User: A leucine on one of the target's helices, surrounded by binder side chains, marks this site. The target is a PH domain-containing protein from Bacteria candidate phyla, possibly just one domain of it, and the binder is a 77-residue minibinder.

Target sequence: MFSGGSYEEVERWLRNFVTAHAKRASPRCEVALQAGEARDGNSYGVRLRLGDRTSEALEFDYREVARDRGNLPWCETLAERVRRLARELGAERGGVDAQAG

Starting binder: MSEELRERLIDLVESFKEVYKDEYDEEIVEAYEKAREEGSKEAILEFFRVLKRKSPEEERELIESLEESAREMIESD

Predicted structure:
Amino acid sequence: MFSGGSYEEVERWLRNFVTAHAKRASPRCEVALQAGEARDGNSYGVRLRLGDRTSEALEFDYREVARDRGNLPWCETLAERVRRLARELGAERGGVDAQAG
Amino acid sequence: MSEELRERLIDLVESFKEVYKDEYDEEIVEAYEKAREEGSKEAILEFFRVLKRKSPEEERELIESLEESAREMIESD
Repeated sequence: MFSGGSYEEVERWLRNFVTAHAKRASPRCEVALQAGEARDGNSYGVRLRLGDRTSEALEFDYREVARDRGNLPWCETLAERVRRLARELGAERGGVDAQAG
Repeated sequence: MSEELRERLIDLVESFKEVYKDEYDEEIVEAYEKAREEGSKEAILEFFRVLKRKSPEEERELIESLEESAREMIESD
């Protein structure tokens, strides 16, 4: 275990890591990260955006991210969650005619 | 190592190249490209060693943990 970095350094890491995997799943996908005083200075809310669509928030504890981003299995699990969310966001949910199959 | 694990590890290596792009120089990019081209245990682990060497001191334990995690994943395959 290590000190993990500042709140802002971990915020930047999280934004970059999530963005890398979201864009691999959906190149037009963008990441909106909420941080700072509104998040108690101890957490992050991460949403994916694709056009006018916005995903549910992924909630992160600052200290957990700071600690766990050094663990590849944890990173891989997060990457999978992000790619899945991006693919779901890219799937057309309002297309009723697409549900016949 | 299996082709599936190789692809997973190279995917993670690529993402770390992106995460640290503001901190790296040509050596990190070269290590990434070698890891991607070779797909070997040695090339993948060398990428993390280069990343560790190029990182600020306070981040080196983090990247050392990533290297150990990669080694464990490869060895348990």

How do they meet?

Reply: That leucine is the target's Leu72, contacted by the binder's Phe16 on helix 1, Phe48 on helix 3, and Leu66, Ser69 and Met73 on helix 4. Along binder helix 1, Leu12 and Val19 add packing, Ser15 hydrogen-bonds to target His21, Arg8 pairs with target Glu76, and Asp11 pairs with target Arg24 and Arg83. These structures, like every gain, loss or unchanged result, are computed rather than measured.

User: What does Ser69Ala do to the binder?

Reply: Predicted affinity decreases sharply. Ser69 rests against target Leu72 and hydrogen-bonds to its backbone, whereas the variant has no reliable docking arrangement. Alanine lacks only the hydroxyl, which suggests that this hydrogen bond helps position helix 4.

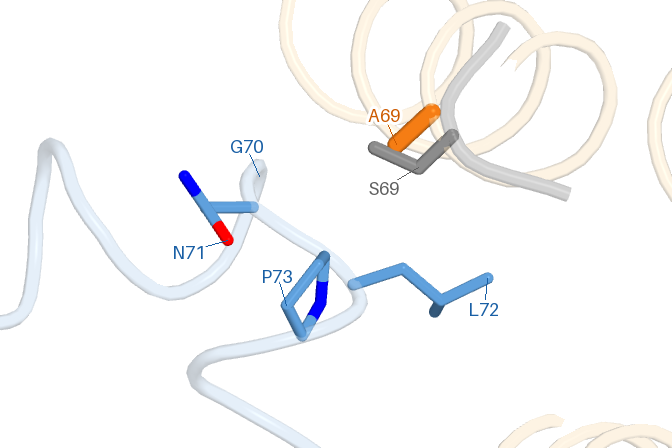
Binder Ser69Ala, with the old side chain gray, the new one orange, and target Gly70, Asn71, Leu72 and Pro73 blue. In every panel, a dashed line is a polar contact in that particular model; the description keeps to bonds found in a majority of the models.

User: And Leu66Arg, on the same helix?

Reply: There is a large decrease in predicted affinity. Leu66 lies against target Gly70 and Leu72, with a backbone-to-backbone hydrogen bond to that glycine. With arginine the binder cannot be placed with confidence, perhaps because a long, charged side chain suits this nonpolar spot poorly.

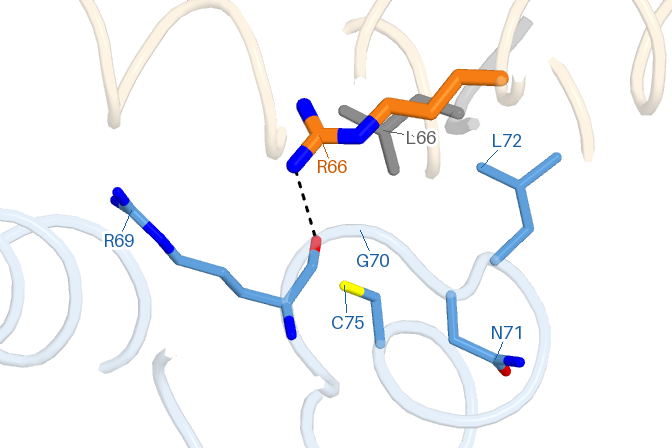
Binder Leu66Arg near target Arg69, Gly70, Leu72 and Cys75.

User: How does Ala70Ile fare?

Reply: Predicted affinity decreases. Ala70, on binder helix 4, only grazes target Leu72, and isoleucine packs against it. Elsewhere, binder Glu18 gains contact with target Ala20, and binder Ser65 trades packing for a backbone hydrogen bond at target Gly70. However, binder Phe16 loses target Leu72 and Cys75, which may outweigh the gains.

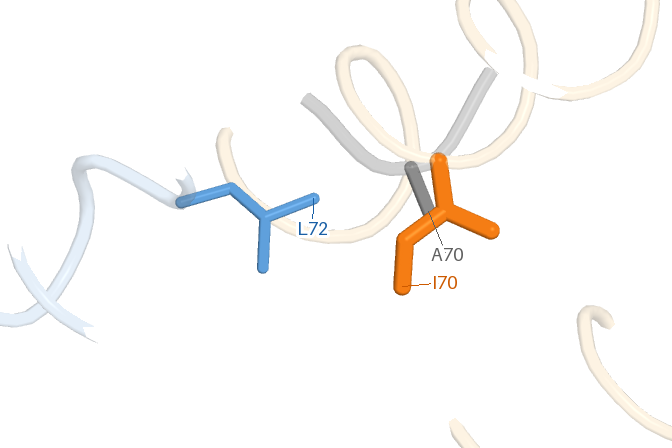
Binder Ala70Ile beside target Leu72.

User: What about Ala70Phe?

Reply: This also decreases predicted affinity. The ring makes fuller contact with target Leu72 than alanine does, and no other contact is lost, so the contacts alone do not explain the result.

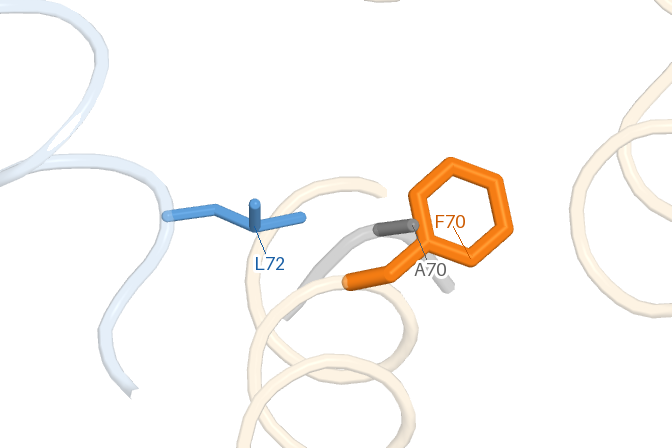
Binder Ala70Phe beside target Leu72.

User: And Ala70Asp?

Reply: Predicted affinity decreases steeply, and no dependable bound structure emerges. A carboxylate replaces a methyl group next to target Leu72, where it would probably shed water without finding a polar partner.

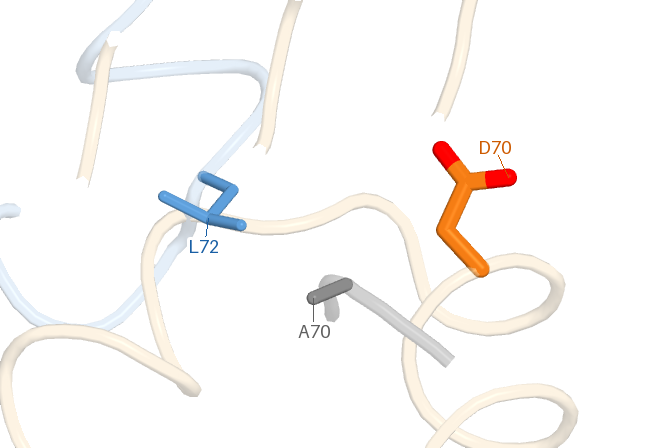
Binder Ala70Asp, overlaid on the earlier design's pose, with target Leu72.

User: What happens with Tyr20Phe?

Reply: Predicted affinity increases, and this variant replaces the starting design as the current lead. Both rings, on binder helix 1, only brush target Trp13, so the contacts offer no clear cause. Removing the hydroxyl may suit a largely nonpolar environment.

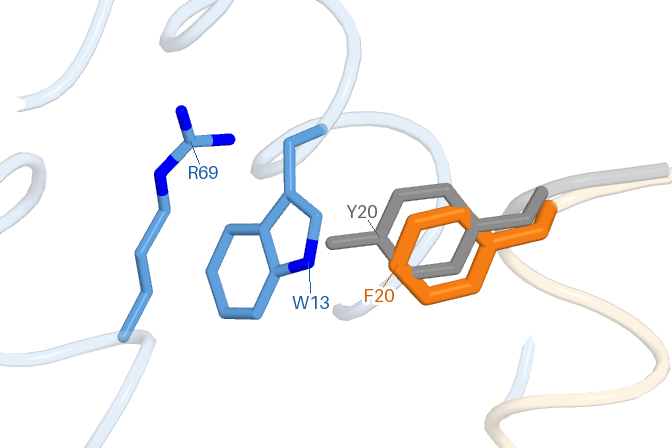
Binder Tyr20Phe with target Trp13 and Arg69.

User: How does Ser69Asp compare with that lead?

Reply: It brings a large decrease in predicted affinity. In the current lead, Ser69 touches target Asn71 and Leu72 and hydrogen-bonds to the leucine's backbone. Aspartate keeps no stable target contact, and binder Ser65 loses its packing against target Gly70. An unfavorable approach between binder Glu58 and target Glu9 also disappears, evidently without compensating. The charged group seems unable to stand in for the small hydroxyl.

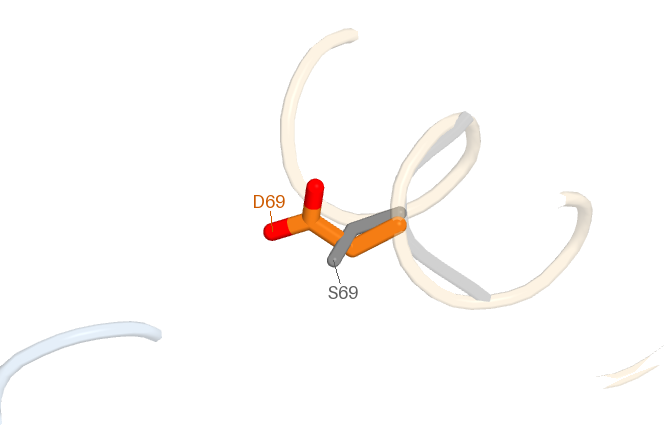
Binder Ser69Asp, with the old binder overlaid on the new pose and no target residue close enough to draw.

User: What does Phe16Met do?

Reply: Predicted affinity decreases greatly. Phe16 reaches from binder helix 1 to target Phe17, Leu72 and Cys75. Methionine retains only Phe17, and the binder shifts on the target. Although both side chains are hydrophobic, a broad, rigid ring probably spans this patch better than a flexible chain.

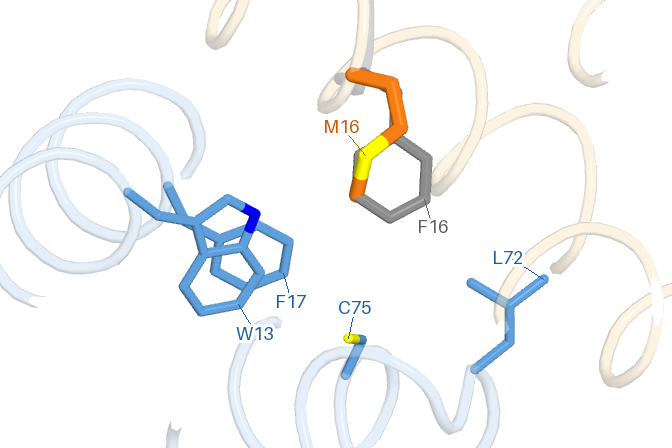
Binder Phe16Met among target Trp13, Phe17, Leu72 and Cys75.

User: And Asp11Glu?

Reply: Predicted affinity increases, so the substitution joins Tyr20Phe in the current lead. Either acid on binder helix 1 forms salt bridges with target Arg24 and Arg83, so new partners do not explain the gain. Glutamate's longer reach or greater preference for helices may contribute.

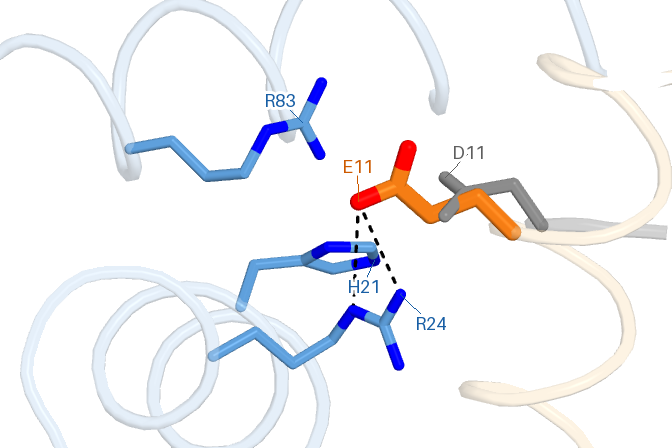
Binder Asp11Glu with target His21, Arg24 and Arg83.

User: What about Glu14Asp, a turn further along?

Reply: Here predicted affinity decreases. Glu14 hardly reaches target Arg24, while aspartate forms a salt bridge with it, an apparent gain that does not account for the outcome. Aspartate's weaker helix propensity could cost more than the bridge provides.

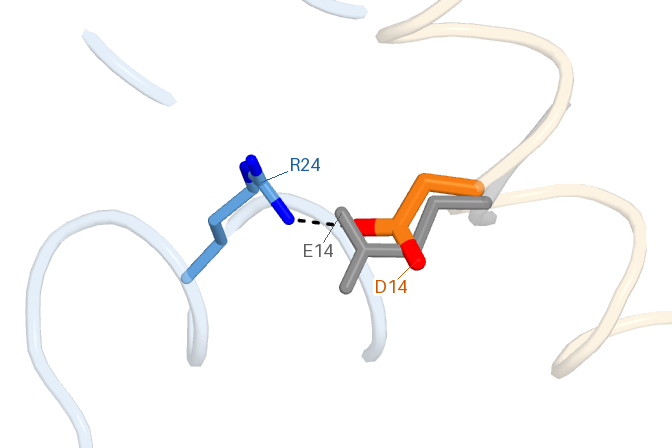
Binder Glu14Asp beside target Arg24.

User: And reversing the charge with Glu14Arg?

Reply: Predicted affinity is about unchanged, and the current lead keeps Glu14. Arginine packs against target Arg24, bringing like charges together, and binder Glu11 loses its salt bridge to target Arg83. The added packing may offset those electrostatic costs.

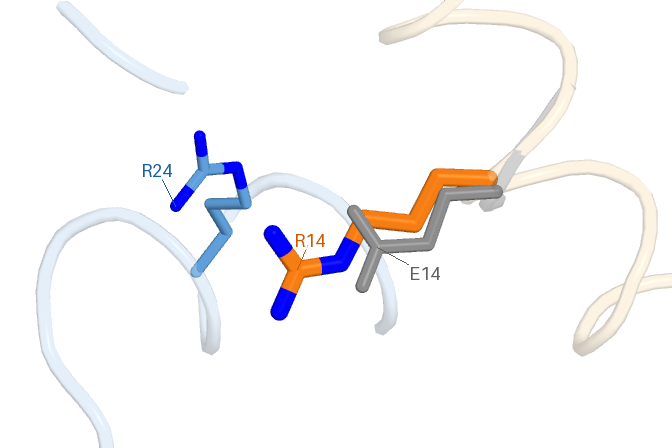
Binder Glu14Arg beside target Arg24.

User: How does Ser69Leu fare?

Reply: A steep decrease in predicted affinity follows. Serine's fit against target Asn71 and Leu72 gives way to an uncertain placement of the binder. Leucine is bulkier and, like alanine and aspartate, has no hydroxyl, which supports a role for serine's hydrogen bond to the target backbone.

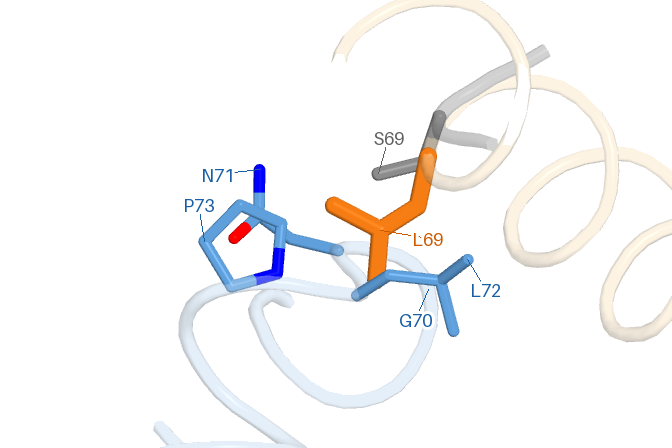
Binder Ser69Leu, overlaid on the earlier design's pose, with target Gly70, Asn71, Leu72 and Pro73.

User: What is the effect of Met73Ile?

Reply: Predicted affinity decreases. Both side chains on binder helix 4 contact target Leu72 and Pro73, and binder Ser65 even gains packing with target Phe2 and a hydrogen bond to the target Gly70 backbone. These contacts leave the decrease unexplained, though branched isoleucine may adapt to the surface less well than methionine.

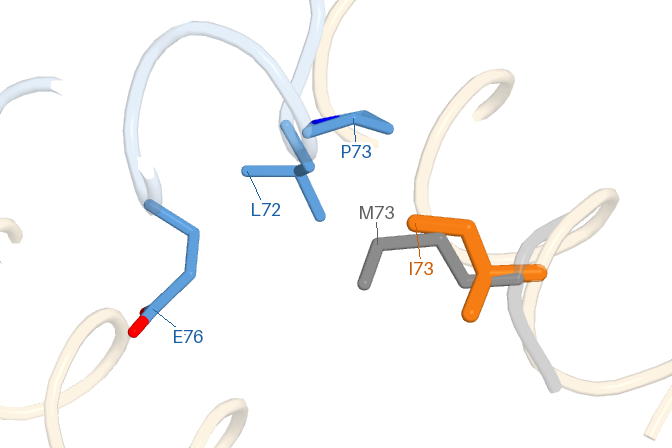
Binder Met73Ile with target Leu72, Pro73 and Glu76.

User: And Ala70Gly?

Reply: Predicted affinity decreases sharply. The methyl group that skims target Leu72 is gone, and the variant has no convincing bound arrangement. Glycine may loosen helix 4. Taken with the larger and charged replacements, this suggests that alanine balances small size with helix stability.

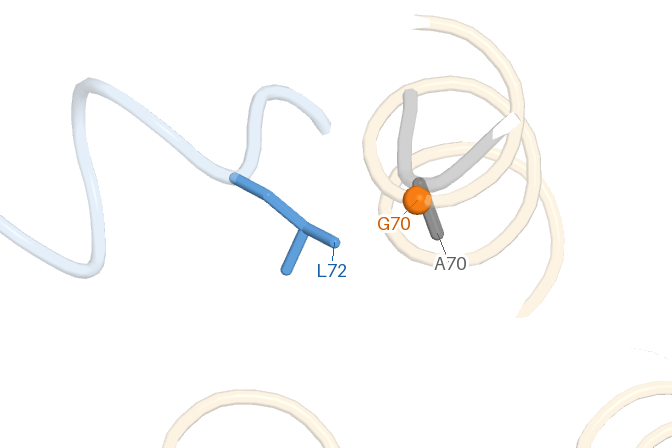
Binder Ala70Gly, overlaid on the earlier design's pose, with target Leu72.

User: What does Glu14Met do?

Reply: It greatly decreases predicted affinity. Methionine, like glutamate, makes only glancing contact with target Arg24, and binder Glu11 loses its bridge to target Arg83. Glu14Arg loses that same bridge without a penalty, so the contacts do not explain a drop this large.

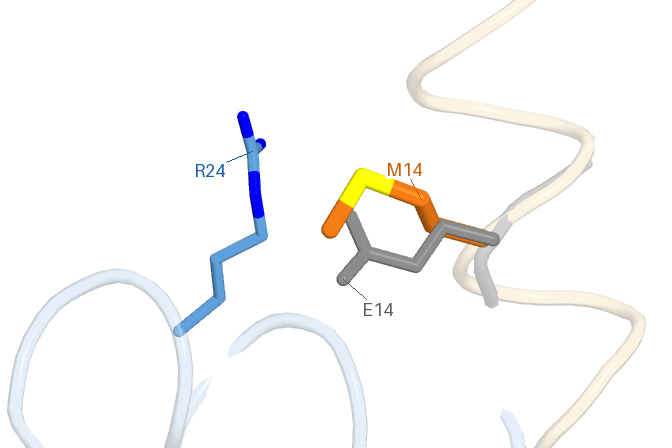
Binder Glu14Met beside target Arg24.

User: How about Leu12Asn?

Reply: Predicted affinity shows a large decrease. Leu12, on binder helix 1, sits against target Leu72, Cys75 and Glu76, while asparagine holds no lasting contact. The binder moves, and its Ser15, Val19 and Ser65 lose packing with target His21, Asn16 and Gly70, respectively. The leucine likely provides a hydrophobic anchor that a polar amide cannot.

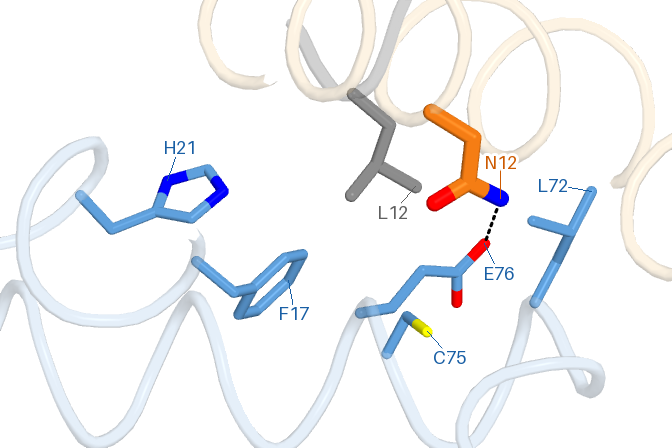
Binder Leu12Asn among target Phe17, His21, Leu72, Cys75 and Glu76.

User: What happens with Tyr24Ser?

Reply: Predicted affinity stays about level, and the substitution is not carried forward. This position lies in a binder loop where neither side chain consistently touches the target, which is probably why the change in size matters little.

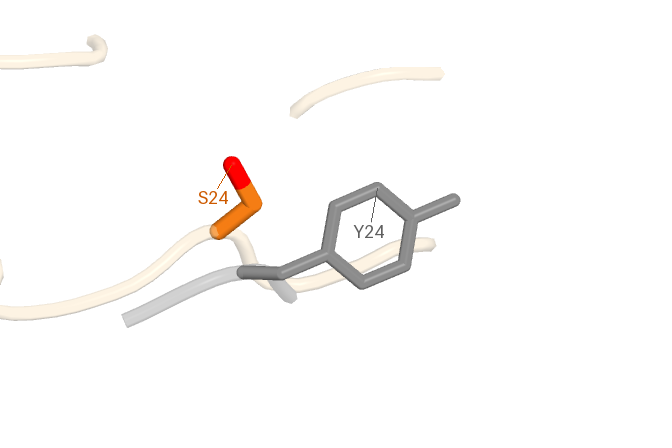
Binder Tyr24Ser, with no target residue near enough to draw.

User: And Met73Asp?

Reply: Predicted affinity decreases steeply. Methionine covers target Leu72 and Pro73, but with aspartate the binder's placement becomes unreliable. A short, charged side chain is presumably a poor partner for these nonpolar residues, consistent with the milder loss from hydrophobic isoleucine.

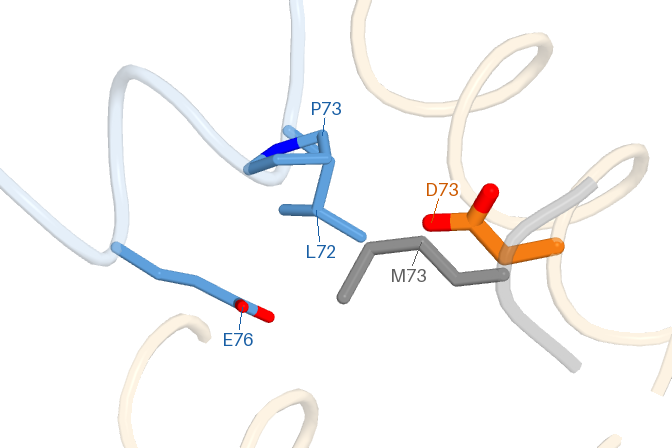
Binder Met73Asp with target Leu72, Pro73 and Glu76.

User: What about Glu11Gln?

Reply: There is essentially no change in predicted affinity, and the current lead keeps Glu11. The salt bridges to target Arg24 and Arg83 give way to a backbone-involving hydrogen bond with Arg24. Since neutral glutamine does about as well, glutamate's advantage over aspartate may come from length or helix preference more than from charge pairing.

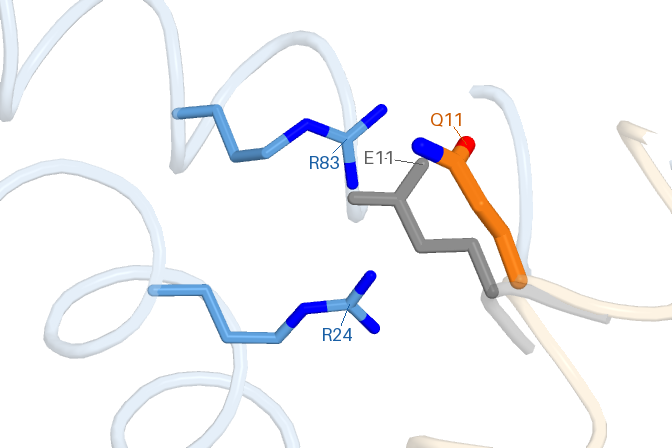
Binder Glu11Gln with target Arg24 and Arg83.

User: Which design is best overall?

Reply: The design carrying Asp11Glu + Tyr20Phe, which has higher predicted affinity than the start and a confidently modelled interface. In it, binder Phe20 packs against target Trp13.

Final binder: MSEELRERLIELVESFKEVFKDEYDEEIVEAYEKAREEGSKEAILEFFRVLKRKSPEEERELIESLEESAREMIESD

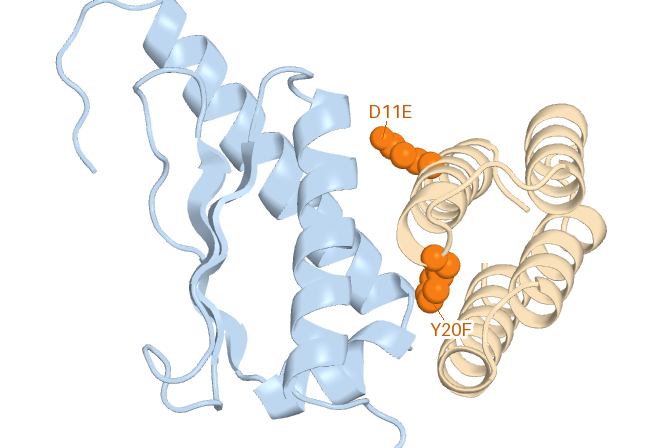
The whole final complex, with the target pale blue, the binder pale orange, and the side chains changed by Asp11Glu + Tyr20Phe as orange spheres.

User: What does this target want from a binder?

Reply: The predictions favor closely fitted hydrophobic cover around target Leu72 and the neighboring Phe17, Pro73 and Cys75. On the binder, that means leucine at 12, an aromatic ring at 16, leucine at 66 and a flexible methionine at 73. They also favor serine at binder position 69, hydrogen-bonded to the target Leu72 backbone, and a small, helix-friendly alanine at 70.

Elsewhere on binder helix 1, they favor phenylalanine over tyrosine at 20 and glutamate over aspartate at 11, where glutamine is comparable to glutamate. Glutamate or arginine suits position 14, and loop position 24 tolerates serine. Binder Arg8, Ser15 and Val19 keep their contacts with target Glu76, His21 and Phe17, respectively, but no variant tests them directly.

The predictions disfavor asparagine at binder position 12, aspartate or methionine at 14, methionine at 16, arginine at 66, aspartate or isoleucine at 73, and every replacement tried at 69 and 70. More generally, they argue against putting charge into the hydrophobic patch, or assuming that an extra contact or salt bridge improves a design.